# Nanobody swaps against a Methanobacterium PRC-barrel protein

A methionine in a helix near the target's C terminus marks this site, a flexible, oily side chain set among arginines. The target is a PRC-barrel domain-containing protein from Methanobacterium, and the binder is a nanobody (VHH). Every structure and binding outcome described here comes from computational prediction, not measurement.

Target sequence: MHAKDLSGKDIVDSNGDTVGVVDDLEIDVTNKMVTGIIAKEGTISGKLGMGEERVISMDMVDAIGDKVILRRMERRM

Starting nanobody: QVQLVESGGGLVQAGGSLRLSCAASGSTSRINEWGWYRQAPGKQRELVAAITMFGSTEYADSVKGRFTLSRDNAKNTVYLQMNSLKPEDTAVYYCNVRGPDEYWGQGTQVTVSS

Predicted structure:
């Protein structure tokens, strides 16, 4: 899978609701790691490259397939 | 960097209400989740309520139906409305934000008297 294959994928929350669209990736060039997903809010506006931009930590990503699936919130102590 | 300013704590009688606020500034587009945690003396810190950047909420079982977490996106502020307060709710309440990085507020004391 290449980075441009992620662009335009729907982002869904743990309830299955579409919450945004993948725009780009954030990379830590020092550690050579993907650290986040650049997302646009809203399905239609995000596919047109519009909407508010958010940086989603890779720690919130449960799976990447036809869609990007966000994990459920974890309780922390 | 993200800075957090907490307010709204205090002393209240059982059955009363308080509203906590946490205002975030700085790199707020990197906040994925806001949370309120609390720690009573001699106990471990516990999650009270959390809300994601997309609006999904989670509550500790002990506060469901009494506490409501909300977010004002324009102000980058979250509010914890605490109703029907009990002495068991007495703790220091901490605002937390998470994303690629994590930040904590300094805490605000809530004391609920019998």

Residues are numbered sequentially along each chain, not by an antibody scheme. At the start, binder E33, T52 and E58 gather around that methionine, target M73. Each round applies one or more swaps to the incumbent, the best design so far.

## Round 1: T28→Y/P100→T

Binder T28 in CDR1 makes a backbone hydrogen bond to target R54, and P100 in CDR3 rests against target S57. With tyrosine and threonine in their places, computed binding goes down. The variant has no reliable pose, and neither swap can be blamed separately.

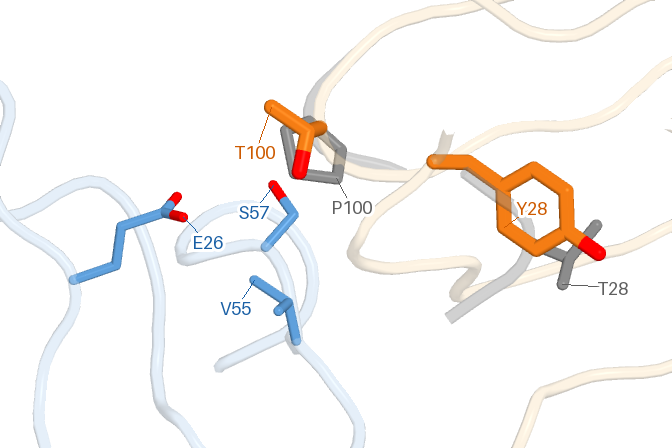
T28→Y/P100→T laid onto the earlier design's pose, with old side chains in gray, new ones in orange, and target E26, V55 and S57 in blue. Throughout, dashed lines are the polar contacts of just the one model drawn; the text follows the consensus of the predictions, so the two can differ.

## Round 2: N32→K

In CDR1, N32 hydrogen-bonds to the backbone of target V55 and S57 and touches I56 and M60. The lysine variant is expected to be a weaker binder. Its placement is uncertain, but a long, charged chain is probably a poor substitute for a compact amide that pairs with backbone groups.

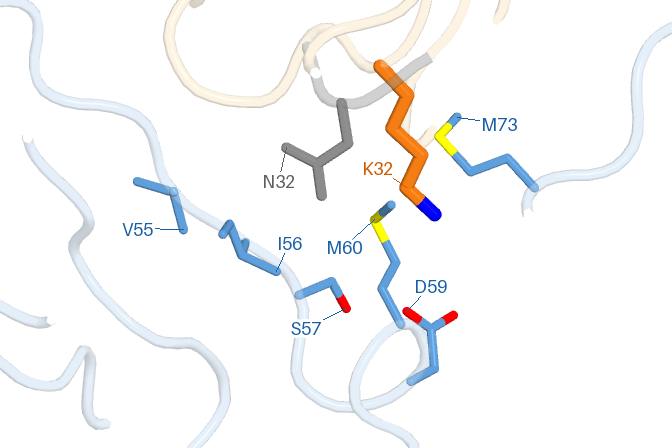
N32→K beside target V55, I56, S57 and M60.

## Round 3: F54→Y/G99→R

F54 in CDR2 sits on a hydrophobic patch formed by target V19, I56 and L70, while G99 in CDR3 only grazes target S57. Predicted affinity falls with the paired swap. No dependable pose emerges. A hydroxyl on the oily patch could be costly, as could a bulky residue replacing glycine, but the effects cannot be separated.

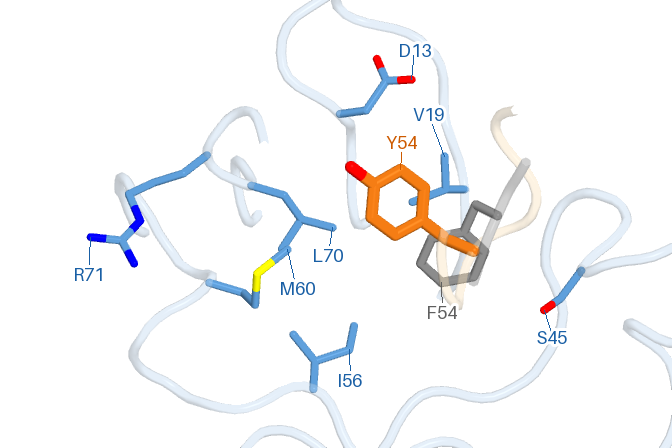
F54→Y among target V19, I56 and L70.

## Round 4: P100→R

The CDR3 proline lying against target S57 becomes arginine. Computed binding is about the same, and the starting design remains the incumbent.

In a shifted pose, R100 forms a salt bridge with target E26. Binder E33 reaches target R71, T52 meets target M60, and S56 hydrogen-bonds to target D13. The backbone bonds from binder T28 and S29 to target R54 and V55 disappear, so gains and losses may cancel.

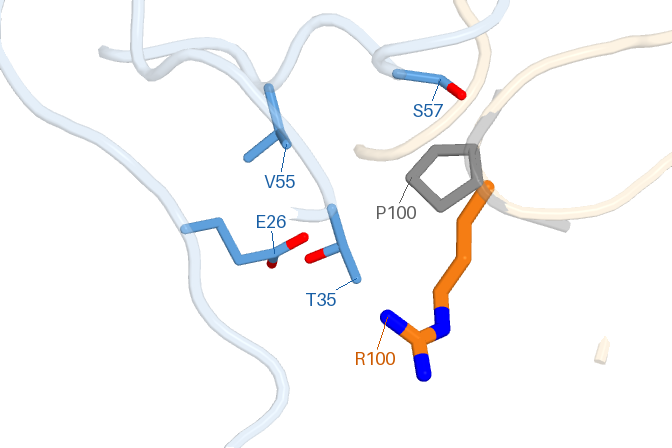
P100→R with target E26, V55 and S57.

## Round 5: S56→T/R98→Y

S56 in CDR2 only brushes target D13 and M73, and R98 in CDR3 holds its positive charge close to target R76. The double swap is predicted to bind far more tightly and becomes the incumbent.

T56 hydrogen-bonds to target D13 and nestles against it. Y98 hydrogen-bonds to target D59 and lies against D59 and R76. Elsewhere, E33 gains a salt bridge to target R71, framework L47 meets target E74, and T52 meets target M60. The backbone bonds of binder T28 and S29 are lost, along with N32's contact with target I56. Relief of charge repulsion plausibly contributes, although this round isolates neither swap.

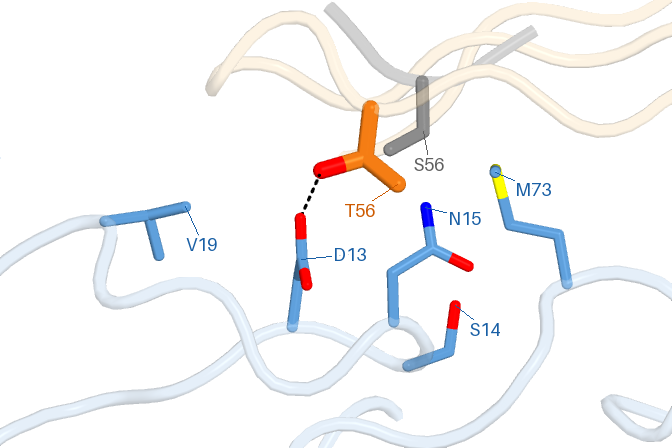
S56→T near target D13, S14 and M73.

## Round 6: E33→T

E33 in CDR1 now forms salt bridges with target R71 and R76 and leans on M73. Threonine here makes predicted affinity fall. T33 touches target M60 and M73, while binder T52 loses its contact with M60. The extra nonpolar contact apparently cannot replace a negative charge between the arginines.

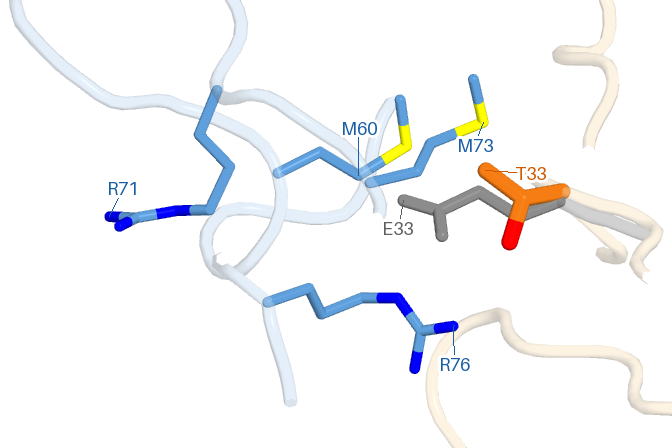
E33→T among target M60, R71, M73 and R76.

## Round 7: E102→D

This swap shortens E102, a CDR3 residue paired with target R76. The variant is predicted to bind more weakly.

D102 keeps the salt bridge. In the framework, Y37 moves its hydrogen bond to the backbone of target R76, and L47 trades target E74 for R75. Binder T56 also loses its packing against target D13. These small rearrangements do not clearly explain the drop.

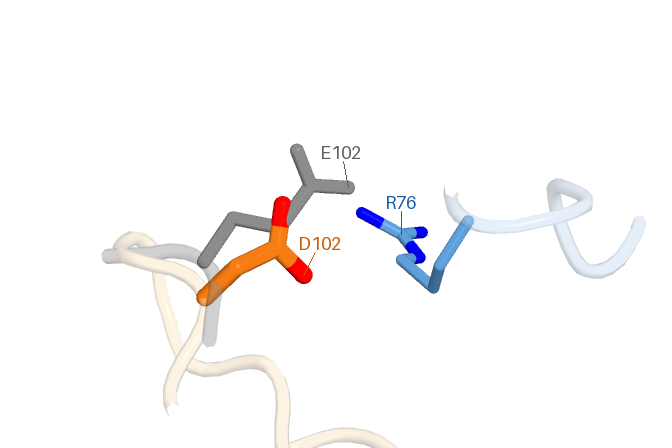
E102→D beside target R76.

## Round 8: N32→F/T56→R

Binder N32 holds the backbone of target V55 and S57 and touches M60, while T56 hydrogen-bonds to target D13. When both are replaced, computed binding goes down sharply.

F32 contacts target M60, L70 and M73, and R56 forms salt bridges with target D13 and D17. But the nanobody shifts: E33 exchanges target R71 for R75, and A50 leaves target M73. The larger side chains seem to make attractive local contacts at the expense of the overall fit, though the share of each is unknown.

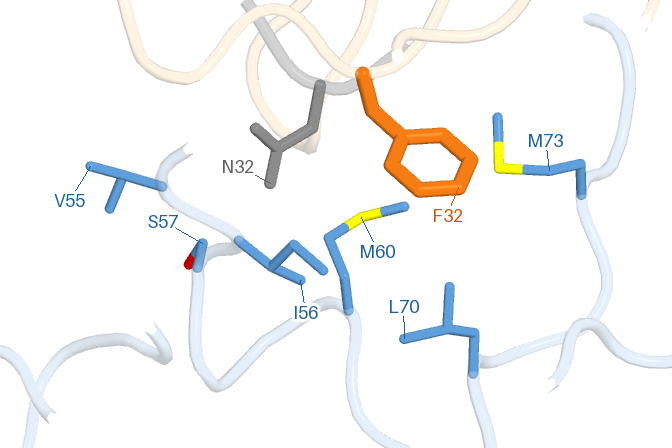
N32→F with target V55, S57, M60, L70 and M73.

## Round 9: Y98→D

Aspartate replaces the CDR3 tyrosine that hydrogen-bonds to target D59 and lies against D59 and R76. The result is expected to be a much weaker binder. It cannot be placed with confidence. A likely cause is the loss of the ring's packing, together with a new negative charge beside target D59.

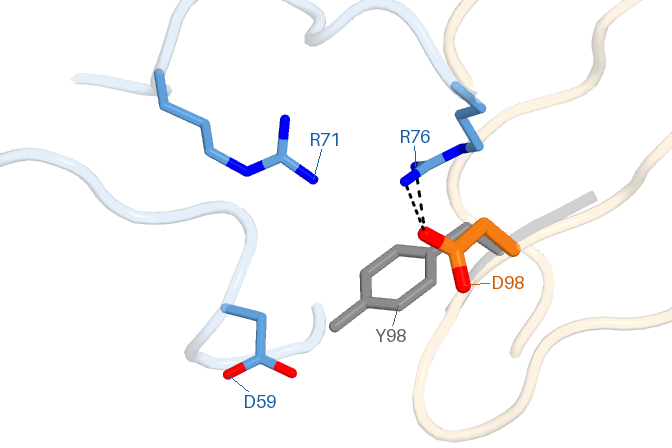
Y98→D near target D59, R71 and R76.

## Round 10: T52→N

T52 in CDR2 touches target M60 and M73. With asparagine, predicted affinity rises, and the swap is carried forward in a new incumbent.

N52 keeps the contact with target M73, and neighboring binder M53 takes up M60. No new hydrogen bond to the target appears. Removing threonine's branch next to the backbone may let the loop settle differently, but the contacts offer little explanation.

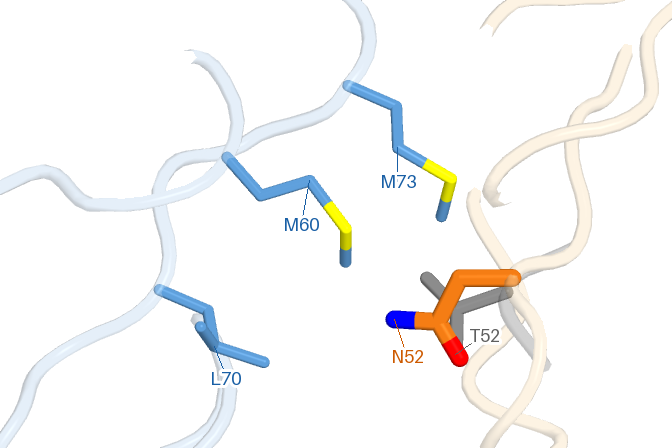
T52→N beside target M60, L70 and M73.

## Round 11: E102→D

Binder E102, still salt-bridged to target R76, is shortened in the design that now carries N52. Computed binding hardly moves, and the incumbent keeps glutamate. D102 again preserves the bridge. Taken with round 7, this suggests that either acid can reach the arginine and that any cost of shortening depends on the surrounding design.

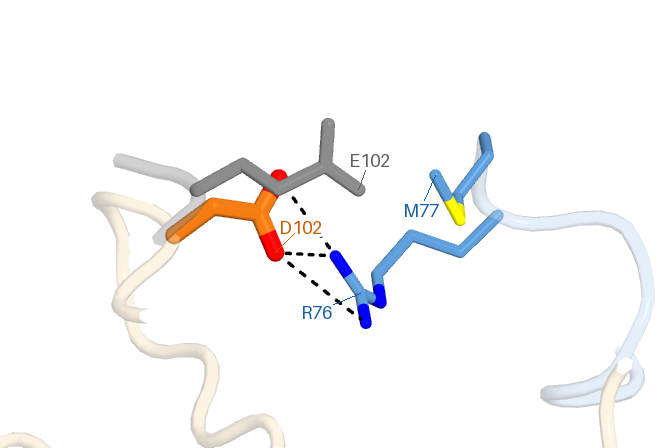
E102→D with target R76 and M77.

## Round 12: N32→Y

Tyrosine takes the place of the CDR1 amide that bonds to the backbone of target V55 and S57 and touches M60. Predicted affinity falls steeply. There is no trustworthy pose to inspect. Lysine, phenylalanine in a paired swap, and tyrosine have all accompanied losses here, suggesting that asparagine's size and hydrogen-bond geometry matter.

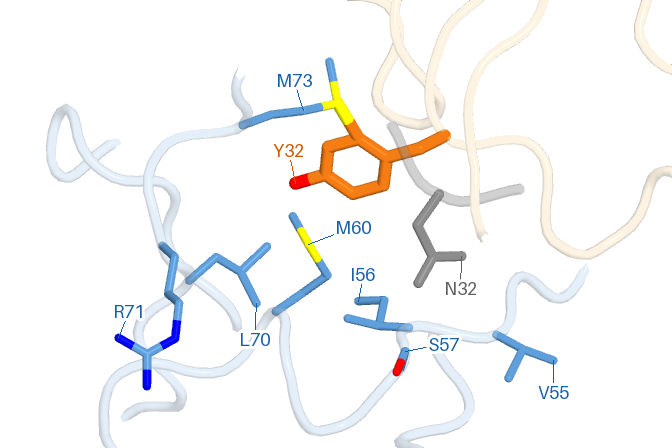
N32→Y near target V55, S57 and M60.

## Round 13: E33→D

Binder E33 bridges target R71 and R76 and rests on M73. Aspartate has the same charge with one methylene less. This variant is predicted to bind far more weakly.

D33 touches target M60 and makes no salt bridge. The pose moves, restoring the backbone bond between binder S29 and target V55 but pulling M53 off target R54 and M60, and L47 off target E74. Charge alone seems insufficient without the reach to deliver it.

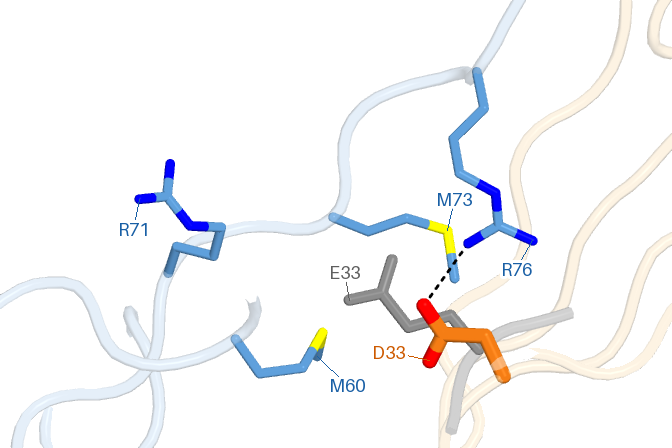
E33→D among target M60, R71, M73 and R76.

## Round 14: P100→H

Histidine replaces the CDR3 proline that contacts target S57. Predicted affinity is essentially unchanged, so the incumbent stays. H100 finds no lasting partner on the target, which suggests that the proline's contact contributes little.

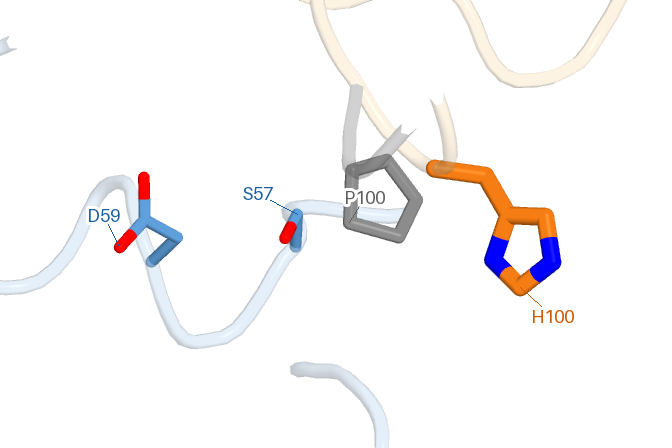
P100→H near target S57 and D59.

## Round 15: Y98→F

Binder Y98 hydrogen-bonds to target D59 and presses against D59 and R76. Phenylalanine removes only its hydroxyl. Computed binding holds about level, and the incumbent retains tyrosine.

F98 keeps the packing without the hydrogen bond. Set beside the aspartate of round 9, this points to the aromatic ring as the useful part of the side chain.

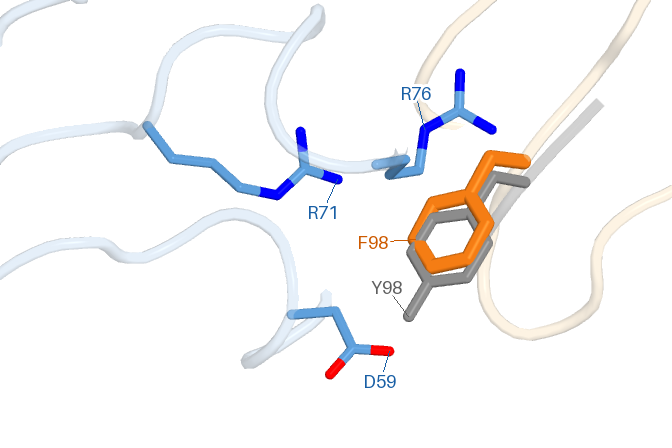
Y98→F beside target D59, R71 and R76.

## Round 16: N52→F

N52 in CDR2, which lies against target M73, becomes phenylalanine. A far weaker binder is expected from this swap. The prediction settles on no convincing pose. Although methionines often pack well with aromatic rings, a space that accepts threonine and asparagine may be too tight for one.

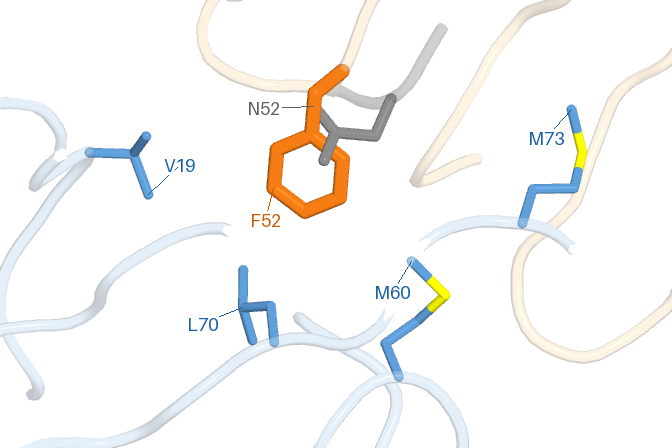
N52→F among target V19, M60, L70 and M73.

## Round 17: P100→R

Binder P100 still touches target S57, and arginine now replaces it in a design carrying N52, T56 and Y98. Computed binding goes up, making this variant the incumbent.

R100 has no persistent target contact, and binder M53 loses its contact with target M60, so the contacts do not explain the gain. Altered loop flexibility or longer-range electrostatics might contribute. The same swap was neutral in round 4, so its value appears to depend on the rest of the design.

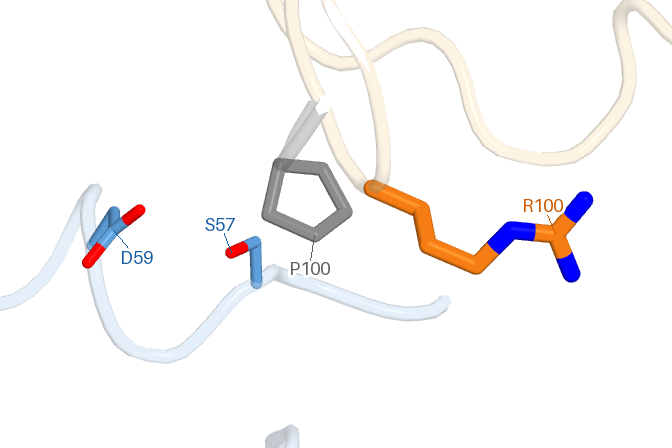
P100→R near target S57 and D59.

## Round 18: E33→G

Glycine removes the CDR1 side chain that pairs with target R71 and R76 and leans on M73. Predicted affinity falls a long way, and the incumbent is kept.

G33 makes no stable contact, and binder Y98 loses its hydrogen bond and packing with target D59. The glutamate may therefore help seat the neighboring CDR3 as well as supplying its own salt bridges.

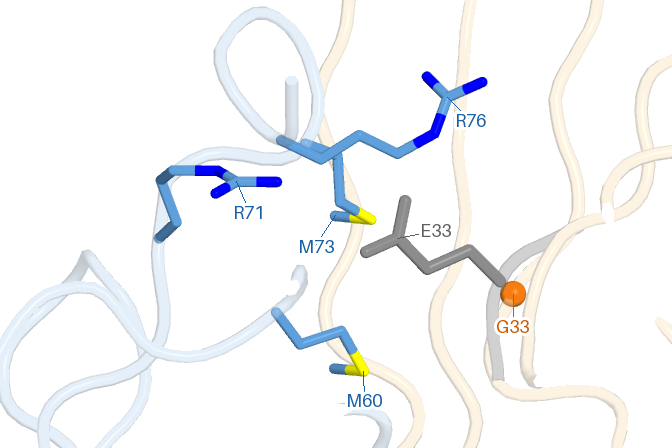
E33→G with target M60, R71, M73 and R76.

## The final design

The best design overall is the incumbent from round 17, carrying T52→N/S56→T/R98→Y/P100→R. It is predicted to bind far more tightly than the starting nanobody, with moderate confidence in the modelled interface.

Final nanobody: QVQLVESGGGLVQAGGSLRLSCAASGSTSRINEWGWYRQAPGKQRELVAAINMFGTTEYADSVKGRFTLSRDNAKNTVYLQMNSLKPEDTAVYYCNVYGRDEYWGQGTQVTVSS

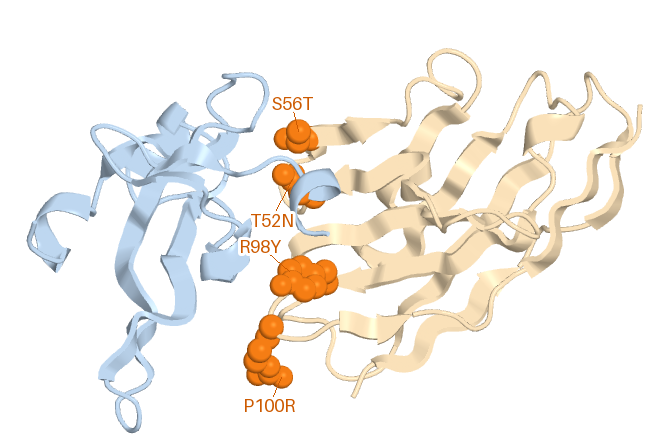
The whole final complex, with the target in pale blue, the binder in pale orange, and side chains that differ from the start as orange spheres.

## What this target wants from a binder

The predictions favor acidic side chains facing the target's arginines, with close packing around target M73. Binder position 33 calls for glutamate, which reaches target R71 and R76 where threonine, aspartate and glycine do not. Binder E102 also pairs with target R76, and shortening it brings no predicted benefit. Binder E58 pairs with target R72, and Y37 and N96 hydrogen-bond to target R76, though these positions are untested.

Compact amides are favored at binder positions 32 and 52, the first bonding to the backbone of target V55 and S57 and the second resting on target M73. Position 98 suits an aromatic ring, tyrosine or phenylalanine, against target D59 and R76. Binder F54 covers target V19, I56 and L70, and T56 engages target D13, but the evidence for these comes only from paired swaps. Position 100 is more tolerant, with arginine raising predicted affinity only in the later design.

The predictions argue against bulky residues at binder positions 32 and 52, a shorter or uncharged side chain at 33, and aspartate at 98, where arginine also sits near a like charge.